# Designing a minibinder against HutD

The target is the HutD protein from Kineococcus.

Target sequence: MRTLDYDDVPDQPWRNGGGTTRELHRDERWRLSIATIRAAGRFSAFPGVERTFTVARGTLVLTVAGTAHRLLPGDLLEFAGEDEVRAAPDGEVTAVNVMTTRPHRARVRVGVPGAAEAFVDLTTLQTFFAVAPGDVTAQGVVVEGIT

Starting minibinder sequence: SKAMEEGAKEAEEKVMAALPPEERKRFLAALRAEYEKKMGKPAGKLKPHELLMELDAVDDVKILKAAKLKKADEVYAIMLGFAARFDPP

Co-folded model of the target and the binder:
């Protein structure tokens, strides 16, 4: 099991100035990042990927393909990278983003991990990789079953 | 920012390494055309990474469609990698 502290990850500003991204993992199959969202605006389109968006801190409305979703801490939403997405944060929001490049698949859920490729603690934002059962007892974003 | 500029240079280097000379020309032409369309001004002597910093992921898709690359999937993955770090999720 490897750990990655939130404060050690470089926080990269967006080209449009509306927030920042911490990239936690990237390979040819999937990506894991934490976004800090400070302004309302359009999310980027990522054709060819499946997305899971989980709120860790704050509250926002995420409008996906014309349907509005109010998301609170711990809420998770799945959508296609091709979907038109707009965000309306209520203050600053911190969110965990998982992107899986098709035809690769991942199961992403909120809970206590068993065996998992990655886990993000929703309270501390600490990230764990190559998690074995019993290693972590906290609640967070579990990324498992990557094929 | 300095990190964004370095990321854009890395993306440029990876794209050029992935493409044969004929496709490099088409990619660069498409990149410059999309910049000029979006910004309403000539690209001039701006380097490819400088152009990338002024565009977004929507523009990146338009560039790839216009360039008609045989290596489109590989270039696309590189561009998505940059966008995933420096654009809204």
């Amino acid at each position: 099991m490897r750990t990655l502290d939130y404060d050690d990850v470089p926080d990269q500003p967006w080209r449009n100035g509306g927030g920042t991204t911490r990239e936690l993992h990237r390979d040819e199959r999937w990506r894991l990042s934490i976004a800090t969202i400070r302004a309302a605006g359009r999310f980027s389109a990522f054709p060819g990927v499946e997305r899971t968006f989980t709120v860790a801190r704050g509250t926002l409305v995420l409008t996906v393909a014309g349907t509005a979703h109010r998301l609170l801490p711990g809420d998770l939403l799945e959508f296609a990278g091709e979907d038109e997405v707009r965000a309306a944060p209520d203050g600053e929001v911190t969110a965990v983003n998982v992107m899986t490049t098709r035809p690769h698949r991942a199961r992403v859920r909120v809970g206590v991990p068993g065996a998992a490729e990655a886990f993000v603690d929703l309270t501390t934002l600490q990230t764990f990789f190559a998690v074995a059962p019993g290693d972590v007892t906290a609640q967070g974003v579990v990324v498992e079953g990557i094929t | 920012s300095k990190a964004m500029e370095e990321g854009a240079k890395e993306a440029e280097e990876k794209v050029m390494a992935a493409l044969p000379p004929e496709e490099r020309k088409r990619f660069l032409a498409a990149l410059r055309a999309e910049y000029e369309k979006k910004m309403g001004k000539p690209a001039g002597k701006l380097k490819p990474h400088e152009l990338l910093m002024e565009l977004d992921a929507v523009d990146d898709v338009k560039i790839l469609k216009a360039a008609k690359l045989k290596k489109a999937d590989e270039v696309y993955a590189i561009m998505l990698g940059f966008a995933a770090r420096f654009d809204p999720p």

All structures and binding outcomes here are computed, and none has been tested by experiment.

## Round 1

Binder L52 hydrogen-bonds through its backbone to target R15, as does F86, which also rests against target Q12. Do L to Q at position 52 and F to E at position 86 push predicted affinity up or down?

Down, and the starting design stays. The variant cannot be placed reliably on the target. Both mutations replace hydrophobic side chains with polar ones, which may unsettle the backbone that holds R15.

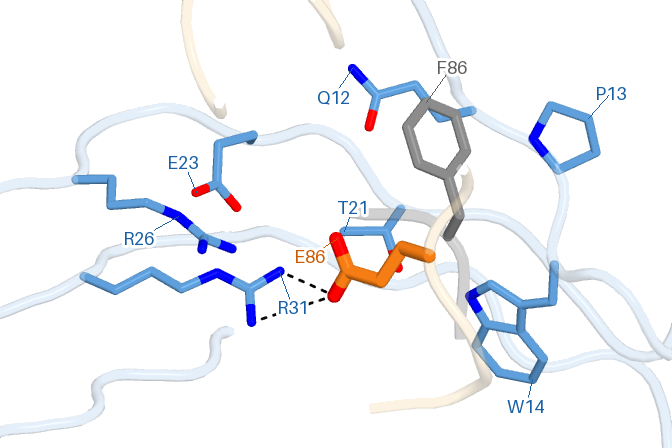
F to E at position 86 near target Q12, P13 and W14, with the old side chain gray, the new one orange and target residues blue. Each close-up shows one of several predicted models, with close polar atoms joined by dashes; the description keeps to bonds found in a majority of the models.

## Round 2

The binder's last residue, P89, touches target W14, A35, F43 and N97 and makes backbone hydrogen bonds to S44 and R51. Does P to V at position 89 give a stronger predicted binder?

Yes, far stronger, and this becomes the best design so far. Valine keeps target W14, N97 and R51, trades A35, F43 and S44 for F46 and M99, and adds a backbone hydrogen bond to N97. Its compact, branched side chain probably suits this largely hydrophobic pocket better than the proline ring. Elsewhere, binder A57 and V58 reach target F46 and P47, while M53 replaces L52 in bonding to target R15 and D60 loses its salt bridge there.

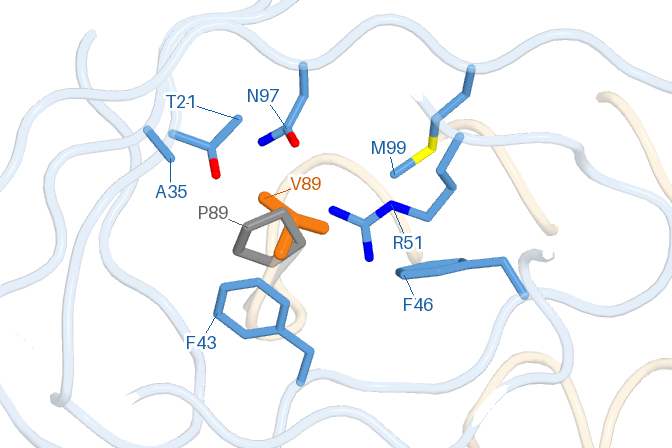
P to V at position 89, with target F43, F46, R51, N97 and M99.

## Round 3

Binder A67, in helix 4, has no lasting target contact, and A84, in helix 5, only grazes target T21, R31, F46 and M99. With A to G at position 67 and A to F at position 84, is modeled binding tighter, looser or the same?

Much looser, so neither is kept. The phenylalanine settles against target R31, F46 and M99, which does little to explain the drop. Glycine may weaken helix 4, and binder V58 in that helix does lose target P47, but the mutations are not tested separately.

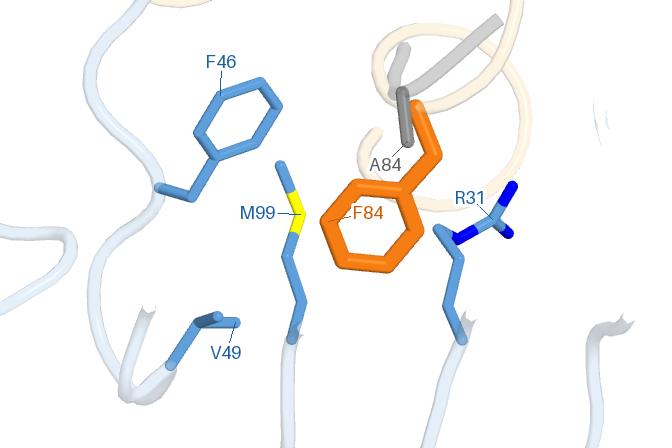
A to F at position 84, with target R31, F46, V49 and M99.

## Round 4

Binder D87, in the tail after helix 5, forms a salt bridge with target R15 and touches S44. Is the variant with D to Y at position 87 predicted to be the better binder?

No, it is predicted to be comparable, and D87 stays. Tyrosine lies against target R15, while binder E54 picks up a salt bridge to that arginine, perhaps making up for the one lost.

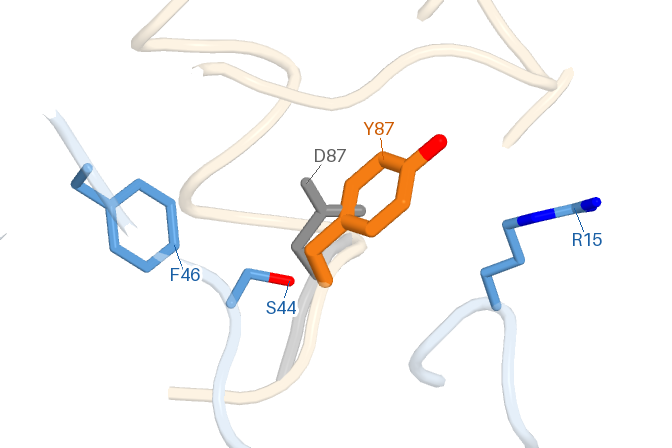
D to Y at position 87, with target R15, S44 and F46.

## Round 5

Binder A84 skims the target near R31 and M99. P88 nestles against target W14, N16 and F43, its backbone bonded to that of S44. Keep or toss A to N at position 84 with P to A at position 88?

Toss; predicted binding worsens. The binder shifts, bringing the backbone of N84 to target R15. A88 keeps target W14 and F43 and bonds to R51, but loses N16 and S44. Without proline, the tail may be less firmly positioned, though the asparagine could also be responsible.

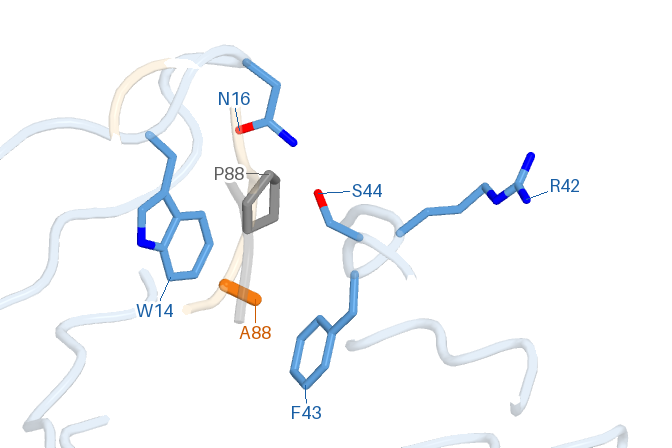
P to A at position 88, with target W14, N16, F43 and S44.

## Round 6

Binder A84 makes only glancing contact with target T21, R31, F46 and M99. Does computed binding rise after A to K at position 84?

No, it falls sharply, and the mutation is dropped. Lysine makes fuller contact with target R31, F46 and M99, but it probably pays for bringing a positive charge beside an arginine and into hydrophobic surroundings.

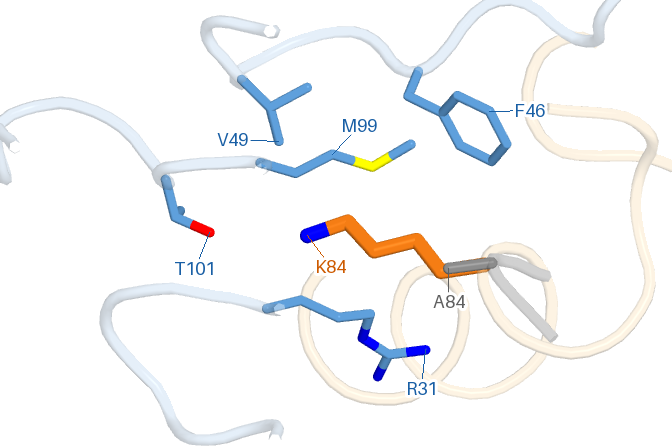
A to K at position 84, with target R31, F46 and M99.

## Round 7

Binder E54, in helix 3, brushes target R15, and V89 sits among target W14, F46, N97 and M99. Which way does predicted affinity move with E to R at position 54 and V to L at position 89?

Down, so both are discarded. Leucine keeps the backbone bonds to target R51 and N97 but loses W14, while R54 remains at the fringe of R15. A poorer pocket fit or repulsion between the arginines could each contribute.

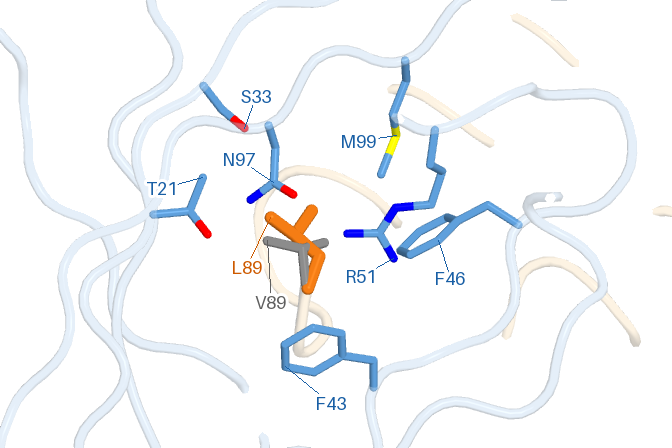
V to L at position 89, with target F46, R51, N97 and M99.

## Round 8

Binder P88 lies against target W14, N16 and F43 and pairs its backbone with S44. Is the variant with P to E at position 88 expected to bind more strongly than the best design so far?

No, more weakly, and proline stays. Glutamate keeps those contacts and even adds hydrogen bonds to target N16 and S44. These may not repay the loss of proline's rigidity or the cost of drawing a charge out of water.

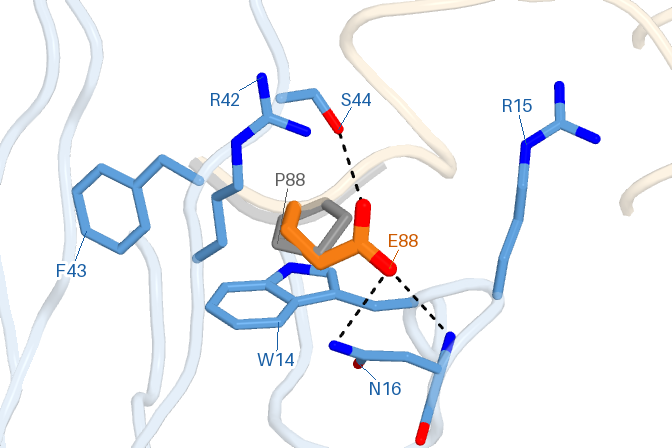
P to E at position 88, with target W14, N16, F43 and S44.

## Round 9

Binder M53, in helix 3, bonds through its backbone to target R15, and A57, in helix 4, touches target F46. What is the predicted verdict on M to D at position 53 with A to Y at position 57: tighter, looser or the same?

Far looser, and both are rejected. No dependable binding arrangement emerges. Tyrosine may be too large for the space beside target F46, or aspartate may disturb the binder's fold.

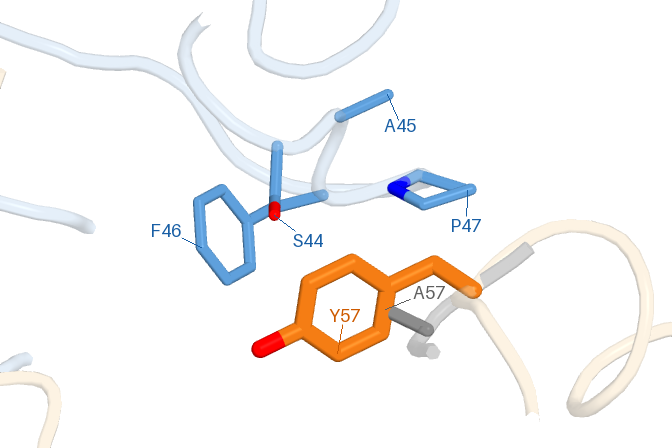
A to Y at position 57, laid onto the earlier design's pose, with target S44, A45, F46 and P47.

## Round 10

Binder L55 and F86 both make backbone hydrogen bonds to target R15, and F86 also meets target Q12. Are L to M at position 55 and F to Y at position 86 predicted to make a better binder?

No, a worse one, so L55 and F86 remain. Both new residues make the same contacts as before, which leaves the decline unexplained.

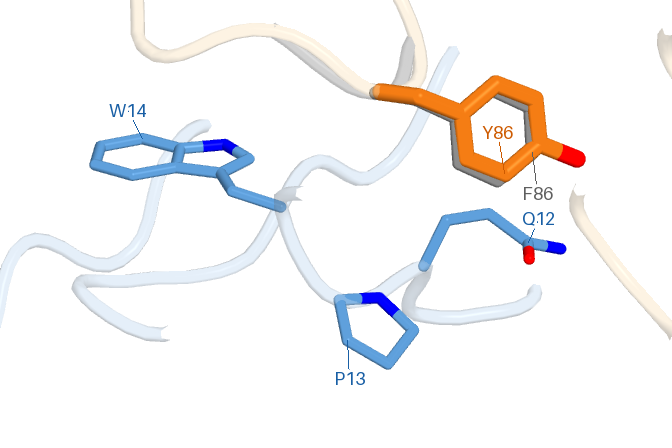
F to Y at position 86, with target Q12, P13 and W14.

## Round 11

Binder M4, in helix 1, leans on target R15, while P88 meets target W14, N16, F43 and S44. Should M to I at position 4 and P to L at position 88 be kept or tossed?

Tossed; modeled binding worsens. Both new residues retain their partners, but neighboring binder V89 loses target F46 and N97 and meets F43 instead. Leucine may be nudging the tip of the tail out of place, although a role for I4 cannot be excluded.

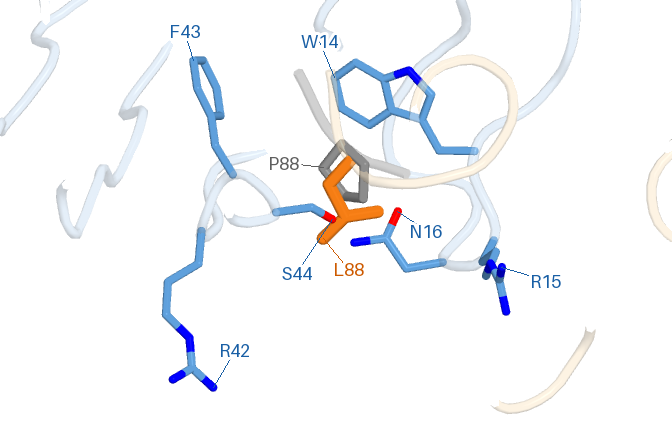
P to L at position 88, with target W14, N16, F43 and S44.

## Round 12

Binder G81, in helix 5, passes lightly over target E23, R26 and R31, and V89 occupies the pocket by target W14, F46, N97 and M99. Does predicted binding rise after G to Q at position 81 and V to F at position 89?

No, it falls steeply, and neither is adopted. Glutamine reaches target R26, and phenylalanine presses against T21 and R51 but, like leucine, loses W14. The ring may overfill the pocket, or glutamine may crowd helix 5, where binder R85 loses target E23.

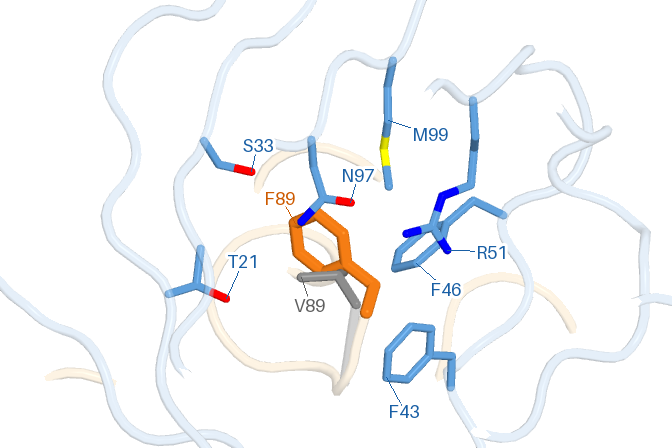
V to F at position 89, with target T21, F46, R51, N97 and M99.

## Round 13

Binder F82, in helix 5, is only just in reach of target R15, with which D87 forms its salt bridge. Would you expect F to D at position 82 and D to E at position 87 to raise or lower affinity?

They lower predicted affinity greatly and are set aside, with no convincing placement on the target. Since position 87 tolerates even tyrosine, the likelier cause is the charge at position 82, where phenylalanine may support the binder's fold.

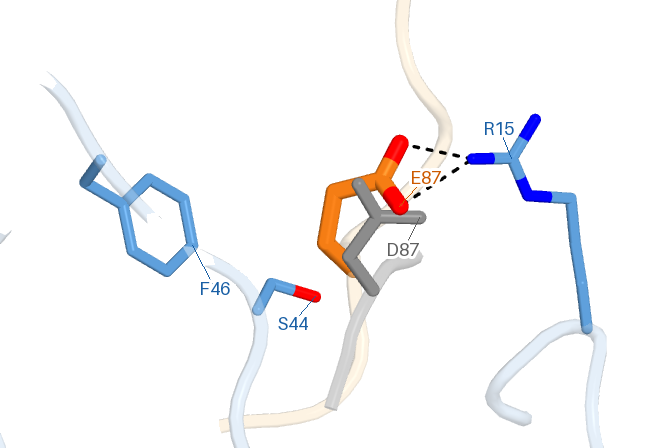
D to E at position 87, with target R15, S44 and F46.

## Round 14

Binder Y76, in helix 5, touches target P47 and hydrogen-bonds to its backbone, while P88 sits by target W14, N16 and F43. Do Y to V at position 76 and P to Y at position 88 strengthen predicted binding?

No, they weaken it greatly, so both are dropped. The variant finds no reliable position. Valine lacks the reach and hydroxyl of Y76, and tyrosine lacks the constraint of P88, so either could be the cause.

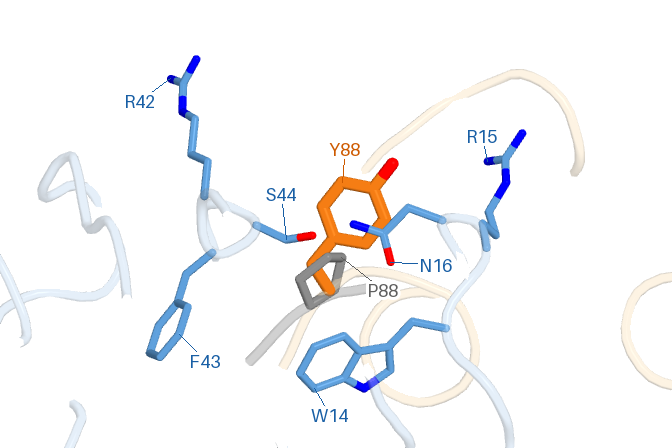
P to Y at position 88, with target W14, N16, F43 and S44.

## Round 15

In helix 5, binder A77 bonds through its backbone to target R31, and A84 grazes target T21, R31, F46 and M99. With A to N at position 77 and A to F at position 84, is computed binding tighter, looser or the same?

Tighter, and both mutations enter the best design so far. N77 keeps the backbone bond, F84 rests against target R31 and M99, and binder D87 gains a hydrogen bond to target S44. An aromatic ring plausibly suits these arginine and methionine side chains. F84 also appears in round 3's much poorer variant, so its companion mutation matters, and neither change here can take sole credit.

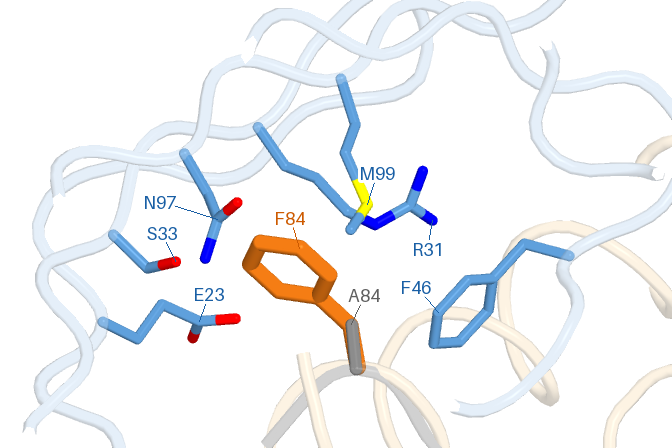
A to F at position 84, with target E23, R31, F46 and M99.

## Round 16

Binder M4 contacts target R15, and N77 has its backbone bond to target R31. Is the variant with M to W at position 4 and N to R at position 77 predicted to bind better?

No, about equally, so M4 and N77 stay. Tryptophan still meets target R15, while R77 gives up R31 and touches E28. The new contact may offset the lost bond.

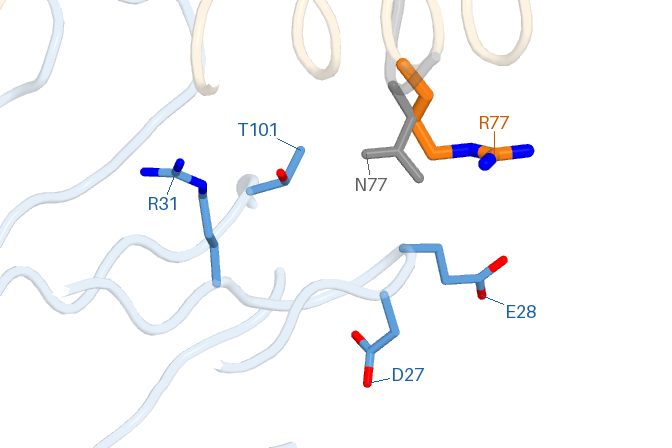
N to R at position 77, with target D27, E28 and R31.

## Round 17

Binder L80, in helix 5, sits against target F46. Keep or toss L to Y at position 80?

Toss; predicted binding is far worse. Tyrosine keeps target F46 and also reaches R31, V49 and M99, but binder Y76 loses its close fit against target P47. The larger ring probably wedges in and displaces its neighbors.

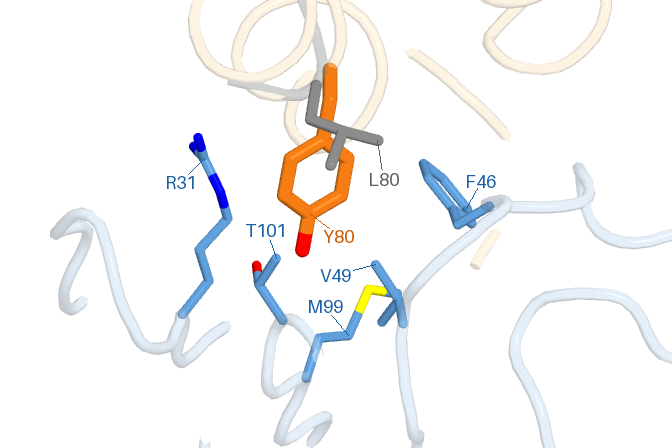
L to Y at position 80, with target R31, F46, V49 and M99.

## Round 18

Binder M4 lies beside target R15, and L80 beside target F46. Does modeled binding rise after M to F at position 4 and L to M at position 80?

No, it falls, and neither is kept. F4 retains target R15, but M80 leaves F46 and only brushes P47, while binder Y76 trades its close contact with P47 for T101. As position 4 accepts tryptophan in round 16, the methionine is the likelier cause.

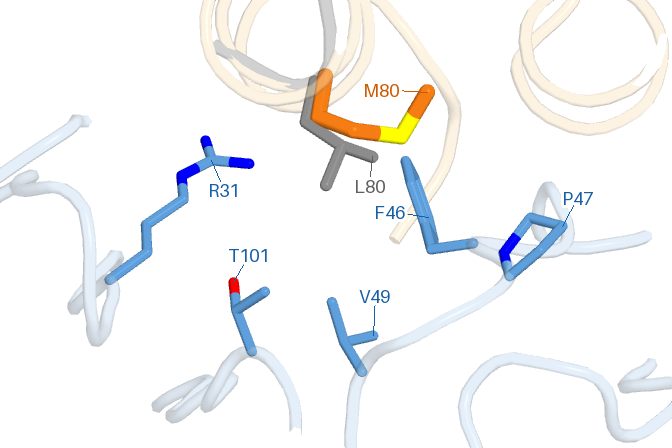
L to M at position 80, with target R31, F46, P47 and T101.

## What HutD wants from a binder

The best design overall comes from round 15 and is predicted to bind far better than the start. It carries A to N at position 77, A to F at position 84 and P to V at position 89.

Final sequence: SKAMEEGAKEAEEKVMAALPPEERKRFLAALRAEYEKKMGKPAGKLKPHELLMELDAVDDVKILKAAKLKKADEVYNIMLGFAFRFDPV

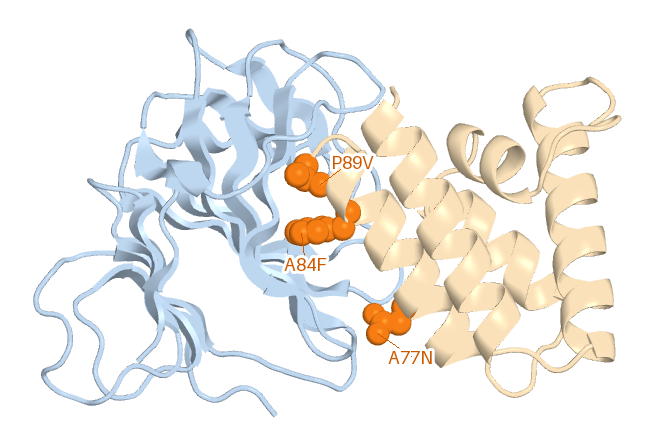
The final complex, with the target pale blue, the binder pale orange and side chains that differ from the start as orange spheres.

The predictions favor an interface carried by the binder's helix 5 and tail. Position 89 does best with a compact hydrophobic valine among target W14, F46, N97 and M99, its backbone bonded to R51 and N97. Position 88 favors proline beside target W14 and F43. Along the helix, the favored set is Y76 at target P47, L80 at F46, and F84 at R31 and M99, with F84 succeeding alongside N77.

Target R15 is held by the backbones of binder M53, L55 and F86 and by a salt bridge from D87. Positions 4, 77 and 87 appear to allow some variation.

The predictions argue against lysine at position 84, tyrosine at 80 and replacing P88. Less certainly, since they come from paired mutations, they also discourage larger residues at 57 and 89, glycine at 67, and acidic residues in place of M53, F82 or F86. Side chains that add contacts often fare worse here, so the predictions favor a close fit over a long reach.